# Sequence changes in an antibody Fv against a galactoside O-acetyltransferase

The binder covered a surface of loops on a Lachnospiraceae galactoside O-acetyltransferase, where aromatic and aliphatic side chains lay beside basic residues and exposed backbone. All structures and effects of sequence changes were computed, not measured.

Target sequence: MSRGPIYLKSVNGGNLSIGENVFFNHNCSITCADEIKIGNHCMFANNLVIVDHDHEVGESGVTGTLISKPVVIEDRVWCGANVTIVKGVHIGAGDVIAASAVVTKDVPKRAVVAGVPRKVIH

Starting Fv: VH: QVQLVQSGAEVKKPGASVKVSCKASGYNITDYAMNWMRQAPGQGLEWMGWIAALLGAPTYADKFQGRVTFTLDTSISTAYMELSRLRSDDTAVYYCARMPLNRAEEIHGLDIWGQGTLVTVSS VL: DVVMTQSPLSLPVTLGQPASISCRSSQSLLDSEGDNLLHWYLQKPGQSPQLLIYLASNRASGVPDRFSGSGSGTDFTLKISRVEAEDVGVYYCMQDIGPPFTFGQGTKLEIK

Binder residues are labelled heavy or light and numbered sequentially along each chain; unlabelled residues belong to the target. Each trial began from the best design so far, the parent sequence, and its changes were discarded unless they improved the prediction.

## The Trp78 patch and neighbouring arginines

Trial 1 combined heavy p.Trp50Met with light p.Ser32Glu and p.Ile97Glu. Heavy Trp50 had rested on Met43 and Trp78, light Ser32 had grazed Asp75 and Ala93, and light Ile97 had contacted His41 and Arg76. With these changes, the predicted association seemed to hold. The methionine kept only Trp78, light Glu32 paired with Arg76, and light Glu97 hydrogen-bonded to His41. New polar contacts may have offset lost packing.

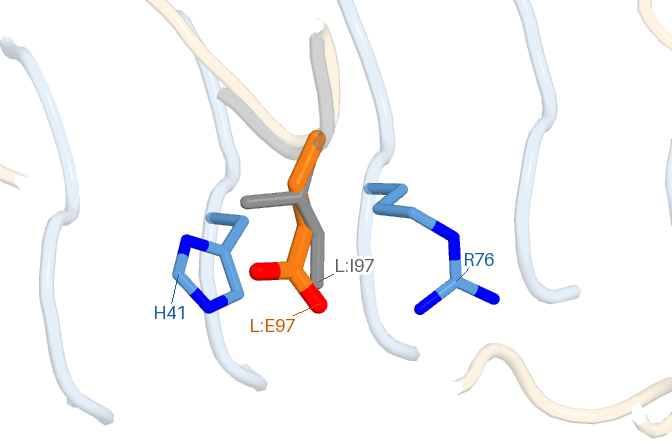
Light p.Ile97Glu is shown near His41 and Arg76, with the old side chain gray, the new one orange and target residues blue. Only one of the repeated predictions is pictured each time, with dashes for its possible hydrogen bonds; the text counts only contacts that most of the models share.

Trial 2 made heavy p.Arg103Asp with light p.Leu37Phe and p.Phe101Leu. Heavy Arg103 had bonded to the backbone of Arg76 and Gly94 while lying against Trp78, Val96 and Arg110; light Leu37 had touched Arg76, and light Phe101, Trp78. The changes left the predicted hold far looser than that of the parent sequence. No reliable pose emerged. Aspartate probably could not replace arginine's reach and hydrogen-bond donors, although its effect was not isolated.

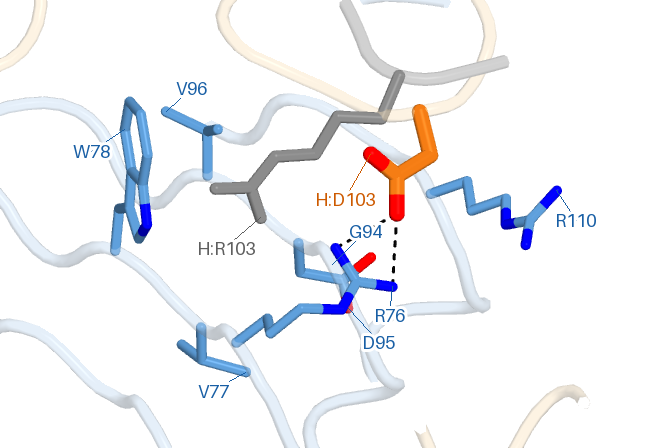
Heavy p.Arg103Asp is shown among target Arg76, Trp78, Gly94, Val96 and Arg110.

Trial 3 introduced heavy p.Thr59Met and p.Asn102Tyr, replacing a threonine against Phe23 and an asparagine skimming Arg110, Val112 and His122. The predicted effect was a looser hold. The methionine retained Phe23 and the tyrosine met Arg110, but the backbone bonds from heavy Arg103 to Gly94 and light Asp96 to Arg76 disappeared. Added bulk may have displaced these residues.

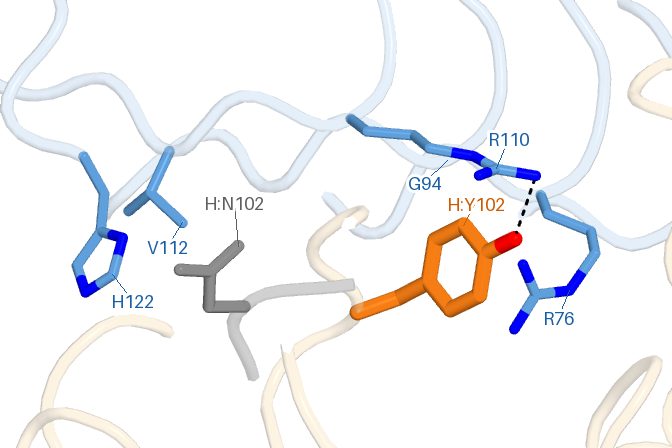
Heavy p.Asn102Tyr is shown near target Gly94, Arg110, Val112 and His122.

Trial 4 paired heavy p.Asn102Leu with heavy p.Ala104Ser; both original residues had brushed Arg110. The variant was predicted to bind far less avidly than the parent sequence. It could not be placed with confidence, and the faint original contacts did not explain the loss.

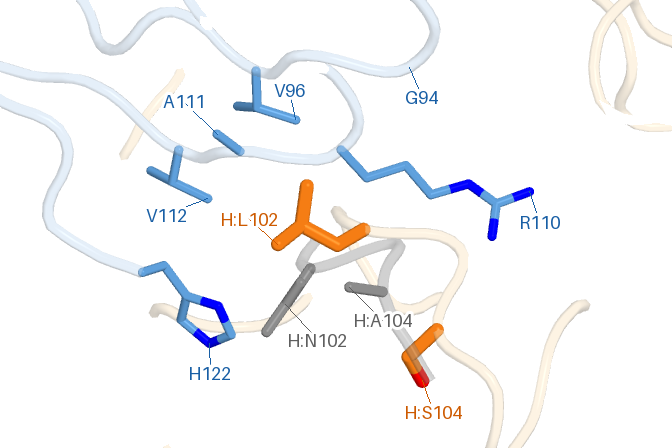
Heavy p.Asn102Leu and p.Ala104Ser are shown near target Arg110, Val112 and His122.

## CDR-L1 and the basic rim

Trial 5 combined heavy p.Trp50Phe with light p.Gln27His and p.Glu33Gln. The tryptophan had covered Met43 and Trp78, the glutamine had grazed Asn21 and His41, and the glutamate had formed a salt bridge with Lys109. The modelled association seemed about unchanged. The phenylalanine kept Trp78, while light Gln33 hydrogen-bonded to Arg110 and the Ala93 backbone. These bonds perhaps compensated for losing the Lys109 bridge and that between light Asp31 and Arg110.

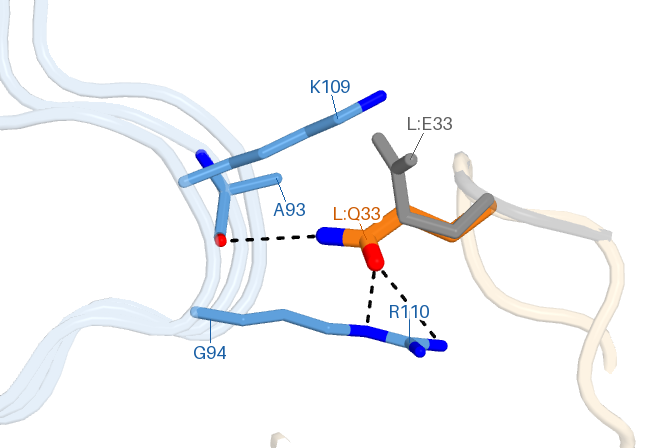
Light p.Glu33Gln is shown beside target Ala93, Lys109 and Arg110.

Trial 6 made heavy p.Arg103Thr and light p.Asp31Ala, replacing the arginine bonded to the Arg76 and Gly94 backbone and an aspartate paired with Arg110. This left the computed hold looser than the parent's. The threonine reached only Arg110, the alanine scarcely met Arg76, and light Glu33 turned from Lys109 to those arginines. Its new salt bridges apparently could not replace the lost interactions.

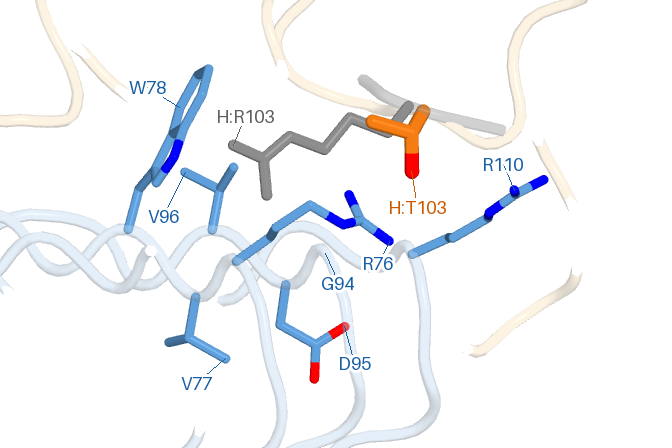
Heavy p.Arg103Thr is shown among target Arg76, Trp78, Gly94 and Arg110.

Trial 7 introduced light p.Glu33Gln, p.Asp96His and p.Phe101Met, at residues that had respectively paired with Lys109, made a backbone bond to Arg76 and leaned on Trp78. The expected effect was a far looser hold. No dependable pose was obtained. Because trial 5 had accommodated the same glutamine, the CDR-L3 changes were likelier causes.

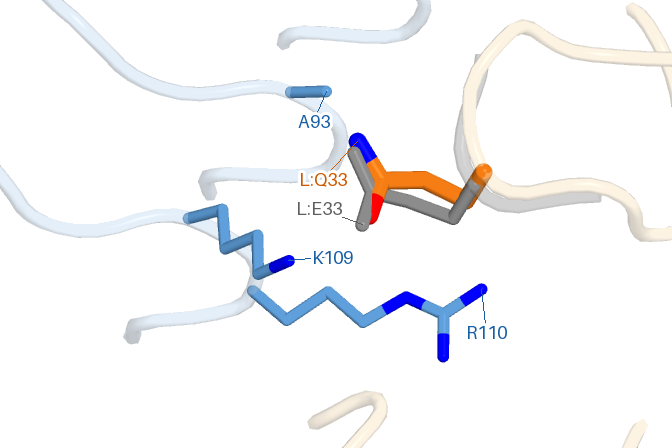
Light p.Glu33Gln is laid onto the earlier design's pose beside target Ala93, Lys109 and Arg110.

## CDR-L3 and the surface around His41

Trial 8 combined heavy p.Trp50Ala, at the contact with Met43 and Trp78, and light p.Ile97Ser, at the contact with His41 and Arg76. The variant was expected to bind far less avidly than the parent sequence. Its placement was uncertain. Methionine and phenylalanine had been tolerated at heavy position 50, suggesting that alanine left too little bulk against Trp78, though the serine may have contributed.

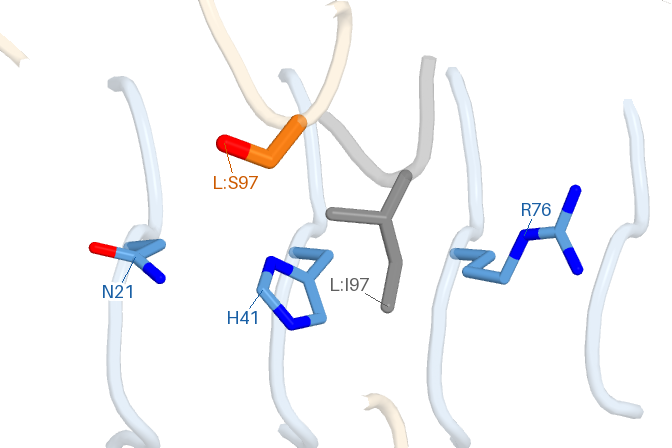
Light p.Ile97Ser is shown near target Asn21, His41 and Arg76.

Trial 9 made light p.Gln27His, p.Leu37Lys and p.Gly98Phe. The glutamine and glycine had lightly touched His41, and the leucine had rested on Arg76. With these changes, the predicted association deteriorated sharply. No convincing complex emerged; repulsion between the lysine and Arg76, or crowding by the phenylalanine, was plausible.

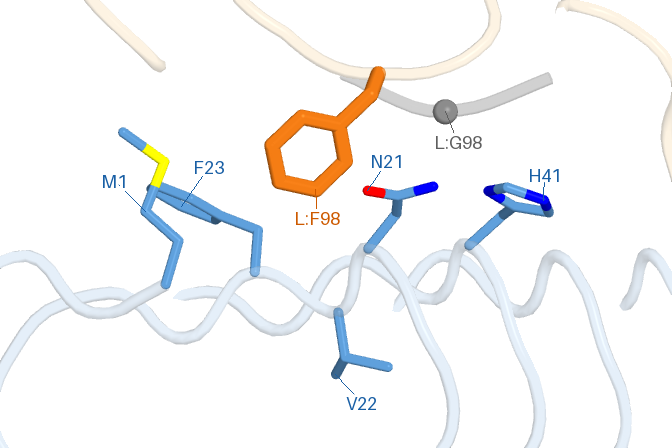
Light p.Gly98Phe is shown near target Met1, Asn21, Phe23 and His41.

Trial 10 paired heavy p.Leu101Phe, against Trp78, with light p.Ile97Met, against His41 and Arg76. The pair left the modelled hold looser than the parent's. Both retained their packing partners and the phenylalanine added Val96, but backbone bonds from light positions 96 and 97 to Arg76, and from heavy Arg103 to Gly94, were lost. Those losses seemingly outweighed the extra packing and a new salt bridge from light Asp31 to Arg76.

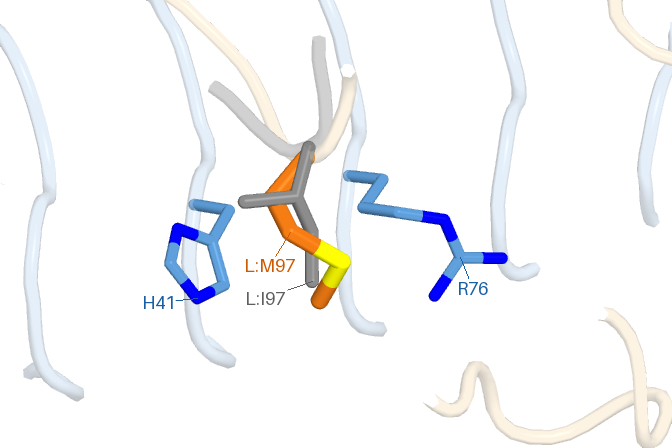
Light p.Ile97Met is shown beside target His41 and Arg76.

## Backbone pairing and side-chain packing around Trp78

Trial 11 introduced heavy p.Leu54Ser and p.Leu55Phe. These CDR-H2 leucines had lain on Ala98 and Gly80, their backbones bonding to those of Ala99 and Ala81. The predicted effect was a much looser hold. No pose could be trusted. Although backbone bonds require no particular side chain, the leucines may have supplied the fit that aligned them.

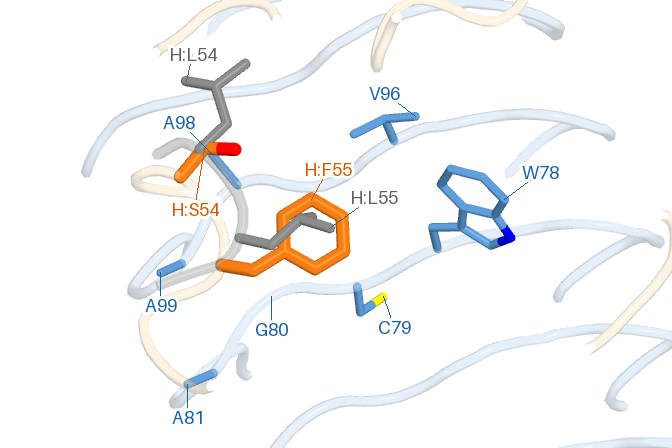
Heavy p.Leu54Ser and p.Leu55Phe are shown beside target Gly80, Ala81, Ala98 and Ala99.

Trial 12 combined heavy p.Leu101Asp with light p.Asp31Tyr and p.Asp96Tyr, replacing residues that had contacted Trp78, Arg110 and Arg76, respectively. The variant was predicted to bind far less avidly than the parent sequence. Its binding mode remained unresolved. Placing a charge against Trp78 and removing acids near the arginines could each have been costly.

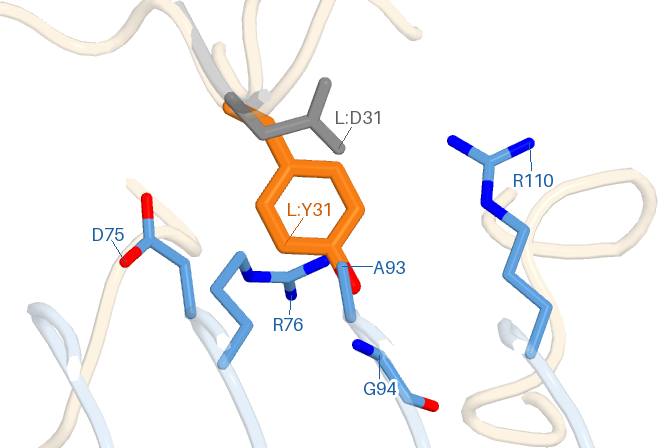
Light p.Asp31Tyr is laid onto the earlier design's pose near target Asp75, Arg76 and Arg110.

## The interface margins and CDR3 loops

Trial 13 made light p.Leu37Gln and p.Pro100Leu. The leucine had rested on Arg76, whereas the proline had no consistent target contact. With these changes, the predicted association improved, and the variant became the parent sequence. The glutamine hydrogen-bonded to Arg76, which gained a salt bridge with light Asp31 but lost packing with light Ile97. Light Leu100 only grazed Arg3. Either the polar contacts or release of proline's constraint on CDR-L3 could have helped.

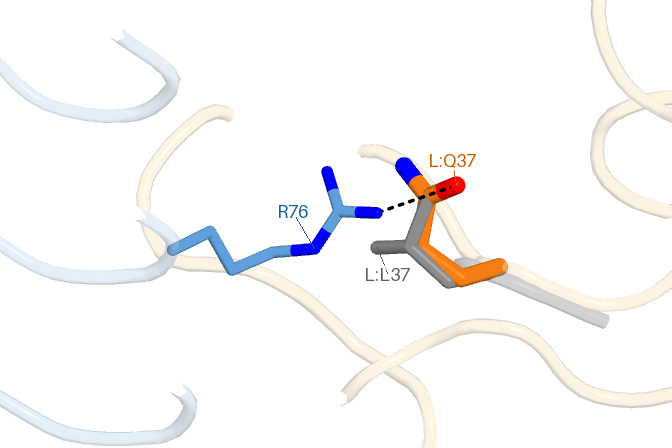
Light p.Leu37Gln is shown beside target Arg76.

Trial 14 combined heavy p.Gly56Glu and p.Pro58Ala with the reversion light p.Gln37Leu. The glycine had skimmed Ala81 and Ala99, the proline had brushed Asn25, and the glutamine had bonded to Arg76. The changes left the predicted hold tighter, and this variant became the parent sequence. Heavy Glu56 settled against Ala99, while heavy Ala58 remained marginal. Arg76 lost its polar contacts with light positions 31 and 37, and His122 its bond with heavy Asp31. A better CDR-H2 fit may have been responsible; the glutamine's bond appeared dispensable here.

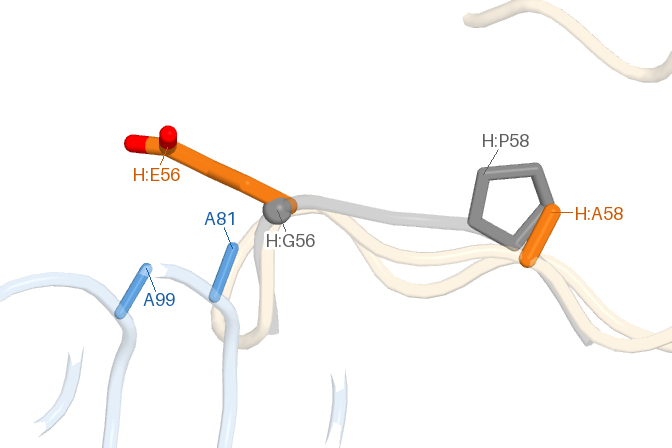
Heavy p.Gly56Glu and p.Pro58Ala are shown with target Ala81 and Ala99.

Trial 15 introduced heavy p.Arg103Gly with light p.Gly98Ser and p.Pro99Tyr. The arginine had bonded to the Arg76 and Gly94 backbone, the glycine had grazed His41 and Trp78, and the proline had covered Met43 and Trp78. The computed effect was a far looser hold. The tyrosine added Phe23, the serine stayed peripheral, and heavy Asn102 took over the Gly94 bond, but heavy Gly103 hardly reached the target. Losing the arginine probably outweighed these gains.

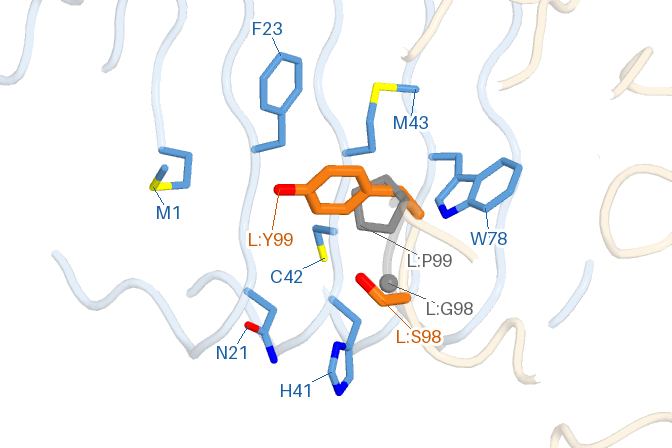
Light p.Pro99Tyr and p.Gly98Ser are shown near target Phe23, His41, Met43 and Trp78.

## The whole interface

The best design came from trial 14 and carried heavy p.Gly56Glu, heavy p.Pro58Ala and light p.Pro100Leu. It was predicted to bind far better than the starting Fv, through a confidently modelled interface in which light Leu100 lay against Met1.

Final Fv: VH: QVQLVQSGAEVKKPGASVKVSCKASGYNITDYAMNWMRQAPGQGLEWMGWIAALLEAATYADKFQGRVTFTLDTSISTAYMELSRLRSDDTAVYYCARMPLNRAEEIHGLDIWGQGTLVTVSS VL: DVVMTQSPLSLPVTLGQPASISCRSSQSLLDSEGDNLLHWYLQKPGQSPQLLIYLASNRASGVPDRFSGSGSGTDFTLKISRVEAEDVGVYYCMQDIGPLFTFGQGTKLEIK

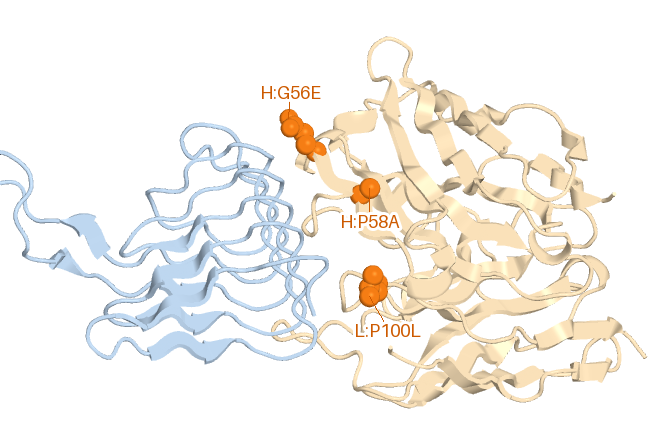
The final complex is shown with the target pale blue, the binder pale orange and side chains differing from the start as orange spheres.

The predictions favored a hydrophobic enclosure of Trp78, built from a large side chain at heavy position 50, heavy Leu101, and light Pro99 and Phe101. They also favored heavy Arg103 reaching the target backbone, acidic light residues at 31, 33 and 35 facing Lys109 and Arg110 (with glutamine tolerated at light 33), and preserved backbone bonds from light 96 and 97 to Arg76. In CDR-H2, the preferred combination was heavy Leu54, Leu55, Glu56 and Ala58, accompanied by light Leu100 in CDR-L3.

Because changes came in groups, individual roles remained inferences. Predicted binding fell in every variant that replaced heavy Asn102 or Arg103, or position 101 of either chain. The predictions argued against small or acidic replacements in the Trp78 enclosure, and against extra packing gained at the expense of backbone hydrogen bonds.